Recognition of a DUF4314 protein by an antibody Fv

A histidine on a strand of the target, with a leucine on one side and an aspartate close by, offered both a ring to lie against and a hydrogen-bonding partner. It belonged to a DUF4314 domain-containing protein from Spirochaetota, of which the sequence here may be a single domain. The binder was an antibody Fv, numbered sequentially along each chain. All structures and binding effects described here came from computation rather than measurement.

Target sequence: MDYECDSTLAELKKRFPAGALVELVKMEDGDSPPMGAKGEVLHVDALGTVHVLWETGSTLGIIPSVDEIRLVSEAQGGGNG

Starting heavy and light chains: VH: QVQLVQSGAEVKKPGSSVKVSCKASGGSFSSLVISWVRQAPGQGLEWMGWIIPIFGTANYAQKFQGRVIITADESSNTAYMELNSLKSEDTAVYYCAKDLLFEASPSSRRYVSALGIWGQGTMVTVSS VL: DIVLTQTPLSLPVSLGDQASISCRSSQSAVNSDGNTYFHWYLQKPGQSPKLLIYKISNRASGVPDRFSGSGSGTDFTLKISRVEAEDLGVYFCSQSTSNLPHTFGAGTKLELK

Backbone model:
Amino acid sequence: MDYECDSTLAELKKRFPAGALVELVKMEDGDSPPMGAKGEVLHVDALGTVHVLWETGSTLGIIPSVDEIRLVSEAQGGGNG
Amino acid sequence: QVQLVQSGAEVKKPGSSVKVSCKASGGSFSSLVISWVRQAPGQGLEWMGWIIPIFGTANYAQKFQGRVIITADESSNTAYMELNSLKSEDTAVYYCAKDLLFEASPSSRRYVSALGIWGQGTMVTVSS
Amino acid sequence: DIVLTQTPLSLPVSLGDQASISCRSSQSAVNSDGNTYFHWYLQKPGQSPKLLIYKISNRASGVPDRFSGSGSGTDFTLKISRVEAEDLGVYFCSQSTSNLPHTFGAGTKLELK
């Protein structure tokens, strides 16, 4: 799985710790960074929103049930062989 | 607490370039965003651009696009702003500032950015 | 592009006066979550600017409670309940968006009569 809508907050925090590098895969917001933008995780809040500082300067957060990100290491080695 | 220390004042001729340094100390390098802001004598503040050192990416205000180059050296915690093709209108105090990020609200998917920590400023005088 | 208009540009006061500074945005600086990202900075004579108020009404660390910020939509206000000598200087309103341009008002100089 390239990404999951994790069922627990603890699992989201484990996968997306502060400092983790991510890539934007899907977001439906008009203020969205471009797809493929790189970002750094700031933290995962109590509602499960993954807050990201995007390379564009945006801080628009990820709602895992509707948006999609992948860890940069997963994007490079995530079974694409 | 993060402190920003800038290089000293400079006097330049029109058509030349200036490179101002901004050294950060006492703070985490990750999530550091450095903005550059200038203030002409007797005038207000004008944002020039920013850099996110971990990505090495800079963005510039449209007015300065093509004349300003903002860079960072992570190993020395130093950001640089280079302004080219100087004109007398570029005479100003140049500040670096660290963006501080705050949650917009408990339910918000955004952070708010404000310029929380400022360097002491570098006077650049452009005269013939 | 968002233009911030400050009024007044100069505000002469006596120490102990109440002071009020207004900032108007040319358009609502509301993002998709309904929040407005307005800030106030103080630049004392001979000094760098300092963050005073962020997110409309939150005081930055070390800022006395005589400073208060308020506003909504396009109209924002900074109030000083009793002006002290250390409050003299130029006040700038500012806004930021999710794409990080910082725009500033032209400034309001708070000065002694």

In the starting model, that histidine, His43, was hydrogen-bonded to heavy Glu103 and Tyr111, both in CDR-H3. From the same loop, heavy Leu101 rested on target Leu42 and Leu53, while heavy Arg109 and Arg110 reached target Asp67 and Asp31, respectively. CDR-H2 covered the region around target Glu55, and the light chain contributed a backbone hydrogen bond from its Ser98 to target Ser58. Each variant was compared with the template, the best design up to that point, beginning with this Fv.

The takeaway for heavy T57S with heavy R110L was that predicted binding improved. In CDR-H2, Ser57 preserved the threonine's contact with target Glu55, including the hydrogen bond to its backbone. In CDR-H3, Leu110 gave up the arginine's salt bridge with target Asp31 but stayed against target Leu60, a natural partner for an aliphatic side chain. Heavy Ile54 also settled onto target Leu21. The salt bridge thus appeared dispensable, although neither substitution could be credited alone. This variant became the template.

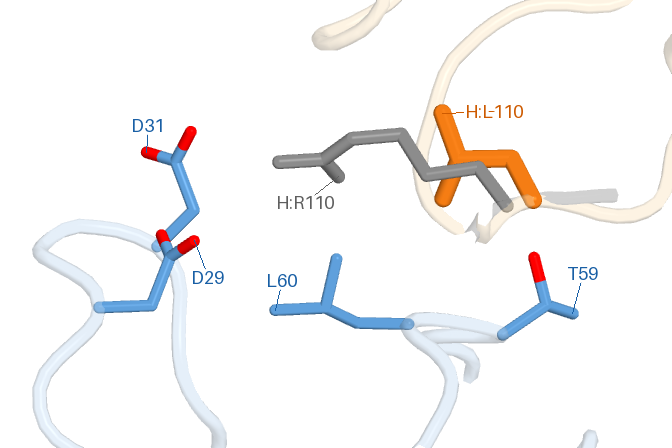
Heavy R110L near target Asp29, Asp31, Thr59 and Leu60, with the old side chain in gray, the new one in orange and target residues in blue. In every panel, a dashed line is a polar contact in that particular model; the text goes by what most predictions agree on, which may be fewer bonds.

Predicted binding after heavy F55L and heavy Y111G was greatly reduced. Phe55, in CDR-H2, had spread across target Leu21, Lys38, Gly39, Glu40 and Glu55. Tyr111 had lain against target Leu42, His43, His51 and Thr59, hydrogen-bonding to His43 and, through its backbone, to Thr59. The variant could not be placed reliably on the target. Removing both aromatic rings probably cost too much buried surface, and the pair was discarded.

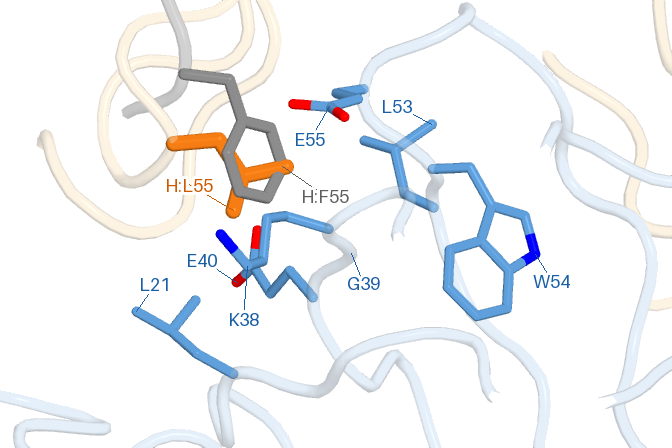
Heavy F55L with target Leu21, Lys38, Gly39, Glu40, Leu53, Trp54 and Glu55.

With heavy L32I and light L100V in place, the target was predicted to be engaged far less well than by the template. Heavy position 32, in CDR-H1, had no lasting contact before or after. Light Leu100, in CDR-L3, had only grazed target Leu53, Gly57 and Thr59, and valine lost even that, while heavy Ile54 left target Leu21. Such small losses did not explain so large a decline. Both new residues branch at the beta carbon and may have disturbed their loops. Neither was kept.

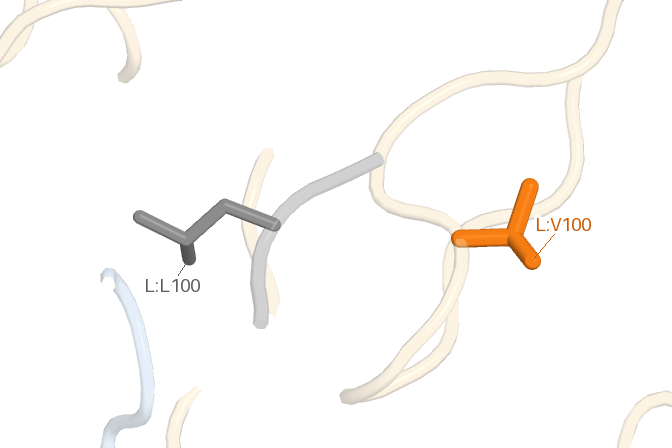
Light L100V, with the old binder laid onto the new pose and no target residue near enough to draw.

For heavy L100E with heavy L110Y, the computed result was better binding. Position 100, in CDR-H3, made no persistent contact as either leucine or glutamate. Tyr110 remained on target Leu60 and added a hydrogen bond to target Asp31. A ring tipped with a hydroxyl plausibly suited this meeting of nonpolar and acidic side chains, though an indirect contribution from Glu100 could not be excluded. Both substitutions entered the template.

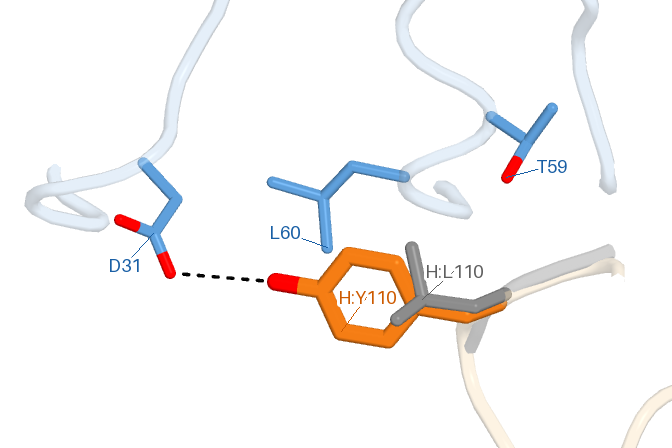
Heavy L110Y with target Asp31, Thr59 and Leu60.

Binding after heavy L101P and heavy S108Y, both in CDR-H3, was predicted to fall sharply. Leu101 had covered target Leu42 and Leu53, whereas Ser108 had merely brushed target Asp45 and His51. No dependable pose emerged for the variant. Proline may have bent the loop while removing a hydrophobic contact, or tyrosine may have been too bulky for the serine's place. The template was retained.

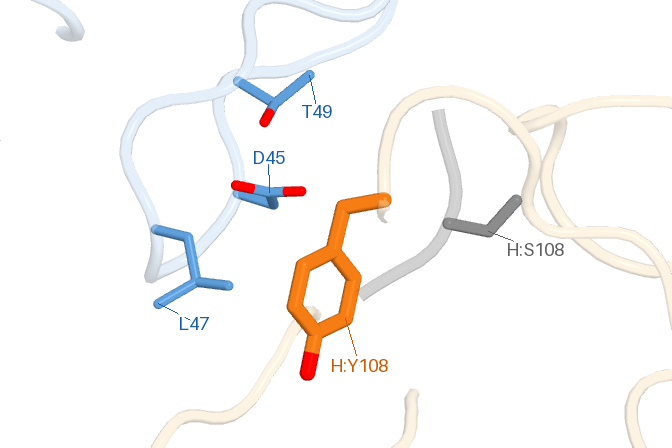
Heavy S108Y with target Asp45, Leu47 and Thr49.

Carrying heavy F55Y alone, the Fv engaged the target far worse in the model. The phenylalanine had lain over target Leu21, the Lys38 to Glu40 stretch and Glu55, yet adding a hydroxyl left the complex without a trustworthy pose. The site seemed to have no room or suitable partner for a polar tip on the ring. Phenylalanine stayed.

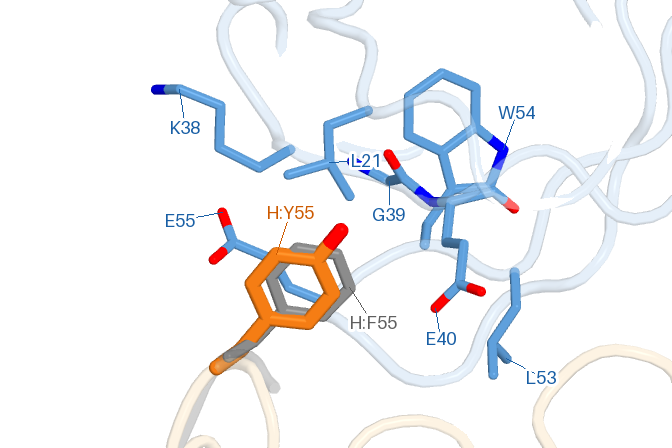
Heavy F55Y with target Leu21, Lys38, Gly39, Glu40, Leu53, Trp54 and Glu55.

The verdict on heavy S31A with heavy R109E was a large loss of predicted binding. In the template, Arg109 formed salt bridges with target Asp29 and Asp67, lay along Leu60 and Ile63, and hydrogen-bonded to the backbone of Gly61. Glu109 kept none of this and only skimmed target His43. In CDR-H1, Ala31 lost the serine's backbone hydrogen bond to target Glu40. Repulsion between the glutamate and the aspartates was the likelier cause, but it was not tested separately. The variant was dropped.

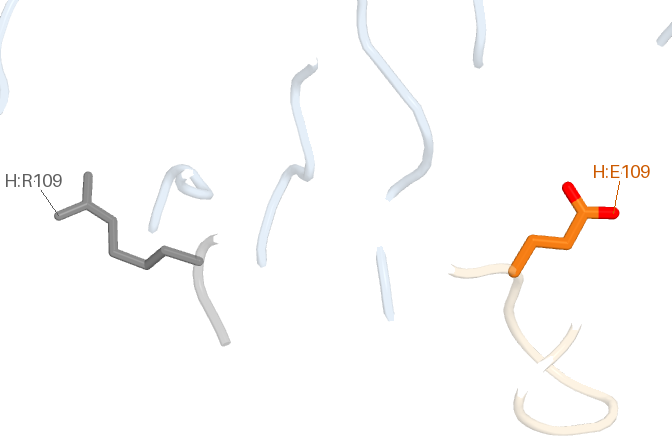
Heavy R109E, with the old binder laid onto the new pose and no target residue within drawing range.

Modelled binding after heavy L101Y and light N99G was much weaker. Tyr101 met target Thr59 instead of the Leu42 and Leu53 pair, suggesting that the larger ring did not fit where leucine had. In CDR-L3, Gly99 lost the asparagine's hydrogen bond to the backbone of target Ser58 and scarcely reached Gly57. Either loss could have mattered, and neither substitution was carried forward.

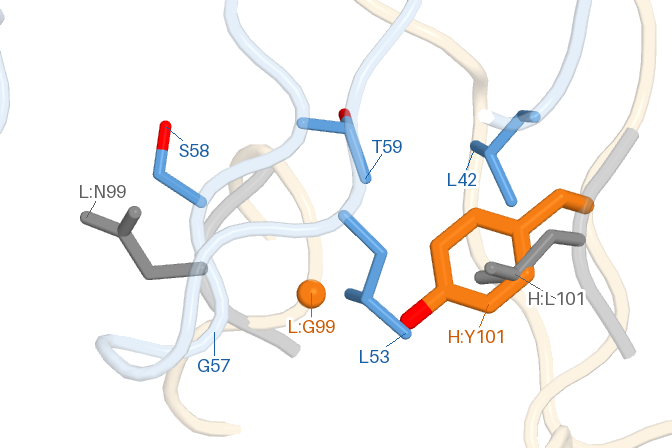
Heavy L101Y and light N99G with target Leu42, Leu53, Gly57, Ser58 and Thr59.

With light P101N in place, predicted engagement was better than that of the template. This CDR-L3 position had no stable contact with the target as proline or as asparagine, so the contacts offered no explanation. Releasing the proline's backbone constraint may have let the loop settle more favorably. The variant became the new template.

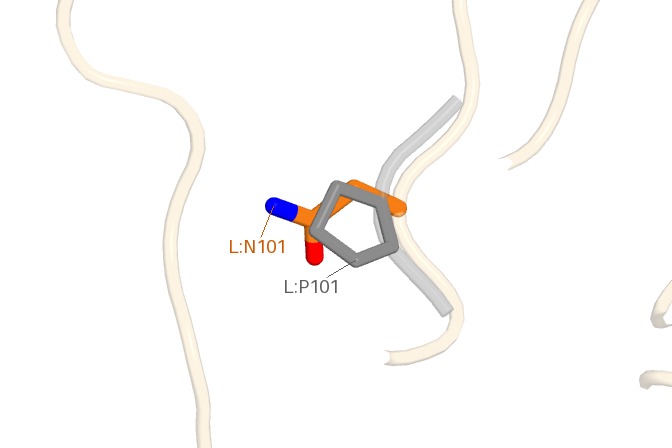
Light P101N, with no target residue close enough to be drawn.

The outcome for heavy L101R with heavy R109N was that computed binding deteriorated. Arg101 still touched target Leu42 but no longer Leu53. Asn109 retained the backbone-to-backbone hydrogen bond with target Gly61, but lost the salt bridges to Asp29 and Asp67 and the packing along Leu60, Gly61 and Ile63. A short neutral amide presumably could not replace the arginine's reach and charge, while the charge at 101 was a poor match for leucines. The template stood.

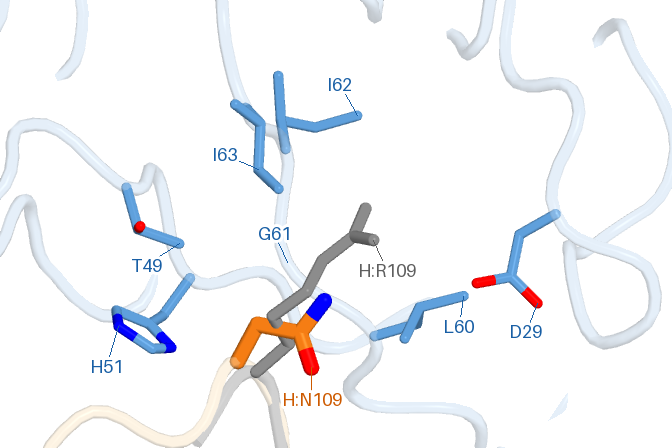
Heavy R109N with target Asp29, Thr49, His51, Leu60, Gly61, Ile62 and Ile63.

Predicted binding after heavy S28T and light N31D was essentially unchanged. These positions, in CDR-H1 and CDR-L1, made no sustained contact with the target in either form. The backbone hydrogen bond from heavy Ser31 to target Glu40 disappeared without evident cost, suggesting that it contributed little. The substitutions were not adopted.

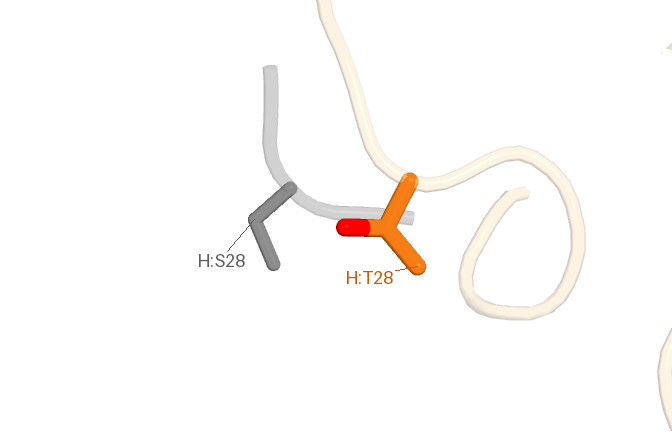
Heavy S28T, with no target residue near enough to appear.

With heavy I52W and heavy Y111A, the target was expected to be held far less well. In CDR-H2, Trp52 kept the isoleucine's contacts with target Leu53 and Glu55 and extended to Glu40 and Trp54. Ala111 held on to target Thr59 but lost Leu42, His43 and His51. Elsewhere, light Ser98 gained a backbone hydrogen bond to target Thr59 and light Leu100 reached Leu53, while heavy Ser31 lost its bond to Glu40 and heavy Arg109 its packing on Gly61. The new contacts apparently did not repay the missing tyrosine, though tryptophan may itself have crowded the interface. The pair was set aside.

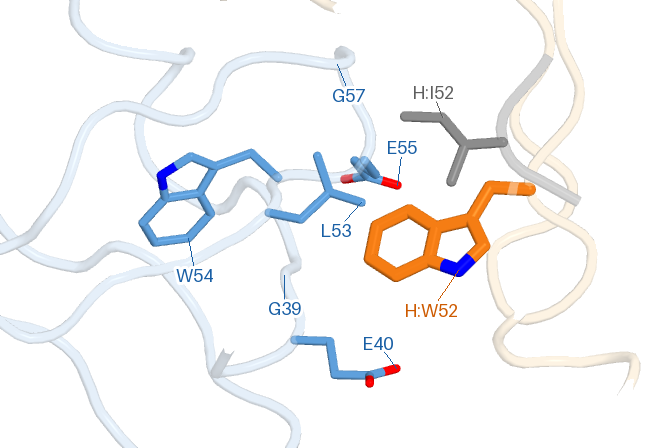
Heavy I52W with target Gly39, Glu40, Leu53, Trp54, Glu55 and Gly57.

The takeaway for heavy W50S was weaker predicted binding. The tryptophan, in CDR-H2, had lain against target Thr56 and Gly57, and serine made no lasting contact. Light Leu100 shifted from target Gly57 to Thr59, light Ser98 gained a backbone hydrogen bond to Thr59, and heavy Ser31 lost its bond to Glu40. A broad, flat ring probably suited the backbone that glycine leaves exposed. Tryptophan was kept.

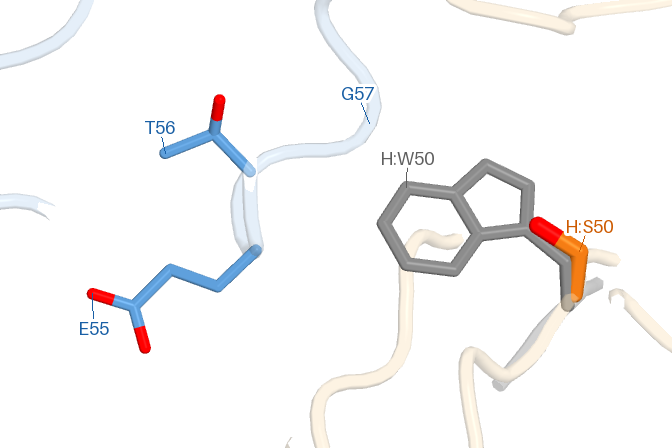
Heavy W50S with target Glu55, Thr56 and Gly57.

Binding after heavy Y110L and heavy Y111P was computed to be greatly reduced. Leu110 kept target Leu60 but lost the hydrogen bond to Asp31. Pro111 touched only target Thr59 and, lacking a backbone NH and a phenol, made none of the tyrosine's hydrogen bonds. Heavy Arg109 also lost its salt bridge with target Asp29. Because leucine at 110 had served in an earlier template, the change at 111 was the more probable cause. Both tyrosines remained.

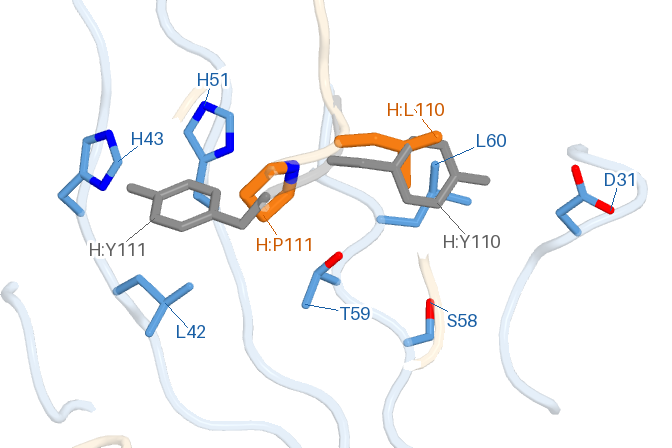
Heavy Y111P and Y110L with target Asp31, Leu42, His43, His51, Ser58, Thr59 and Leu60.

With heavy S108R and light S98K in place, the target was engaged about as well as by the template, according to the prediction. Arg108, like the serine, made only glancing contact with target His51. Light Lys98 traded slight contacts with target Gly57, Ser58 and Thr59 for a salt bridge with Asp31, while heavy Arg109 lost its packing on Gly61. The added charge pair brought no net gain, perhaps because water competes well for such groups. The template was unchanged.

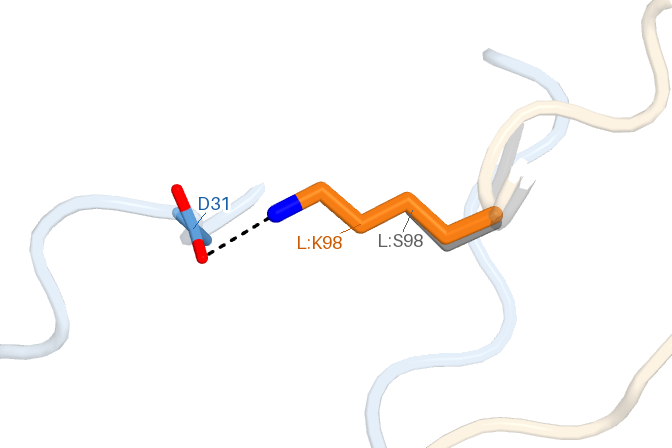
Light S98K with target Asp31.

For light F38L, predicted binding held steady. Neither side chain at this CDR-L1 position made regular contact with the target, consistent with the neutral result. The substitution was not taken up.

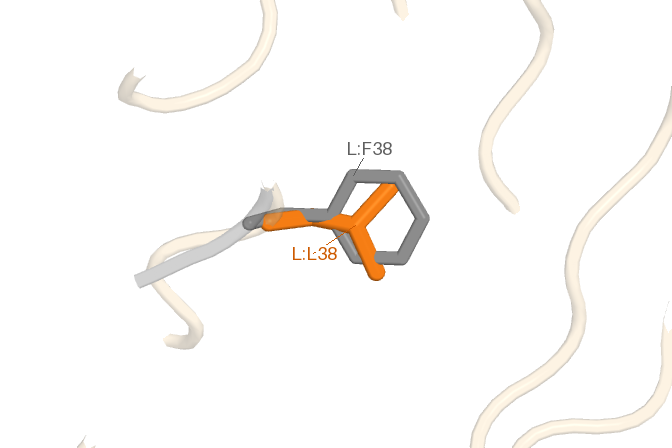
Light F38L, with no target residue close enough to show.

The best design was therefore the template formed on adding light P101N, which also carried heavy T57S, L100E and R110Y relative to the start. It was predicted to bind far better than the starting Fv, and its interface was modelled with confidence.

Final heavy and light chains: VH: QVQLVQSGAEVKKPGSSVKVSCKASGGSFSSLVISWVRQAPGQGLEWMGWIIPIFGSANYAQKFQGRVIITADESSNTAYMELNSLKSEDTAVYYCAKDELFEASPSSRYYVSALGIWGQGTMVTVSS VL: DIVLTQTPLSLPVSLGDQASISCRSSQSAVNSDGNTYFHWYLQKPGQSPKLLIYKISNRASGVPDRFSGSGSGTDFTLKISRVEAEDLGVYFCSQSTSNLNHTFGAGTKLELK

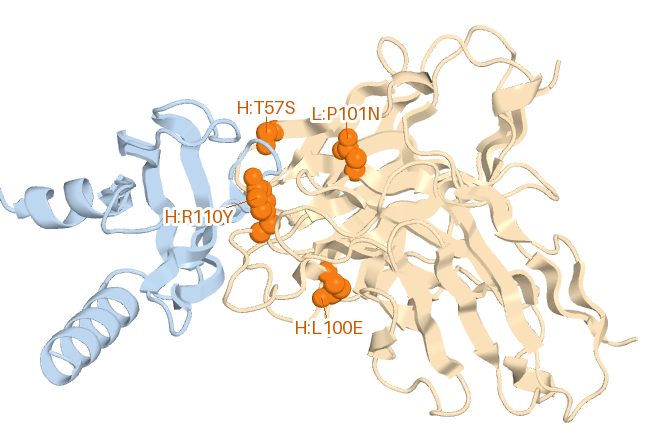
The whole final complex, with the target in pale blue, the binder in pale orange and side chains that differ from the start as orange spheres.

Taken together, the predictions favored an interface carried by heavy CDR-H2 and CDR-H3. The clearest preferences, from single substitutions, were for phenylalanine at heavy 55 over target Lys38, Gly39 and Glu55, and tryptophan at heavy 50 over Thr56 and Gly57. Paired substitutions pointed to tyrosine at heavy 111 against target Leu42, His43 and His51, leucine at heavy 101 on Leu42 and Leu53, and arginine at heavy 109 reaching Asp29 and Asp67. The best design also used tyrosine at heavy 110 to span target Leu60 and Asp31, and benefited from asparagine at light 101 without any steady contact there.

The models argued against a hydroxyl on the ring at heavy 55 and a small residue at heavy 50. With less certainty, they disfavored losing the ring at heavy 111, placing proline, tyrosine or arginine at heavy 101, putting an acidic or short neutral side chain at heavy 109, and combining heavy L32I with light L100V. Nonpolar surfaces of matching shape, with well-placed polar groups, were favored, whereas a salt bridge to target Asp31 offered no evident advantage.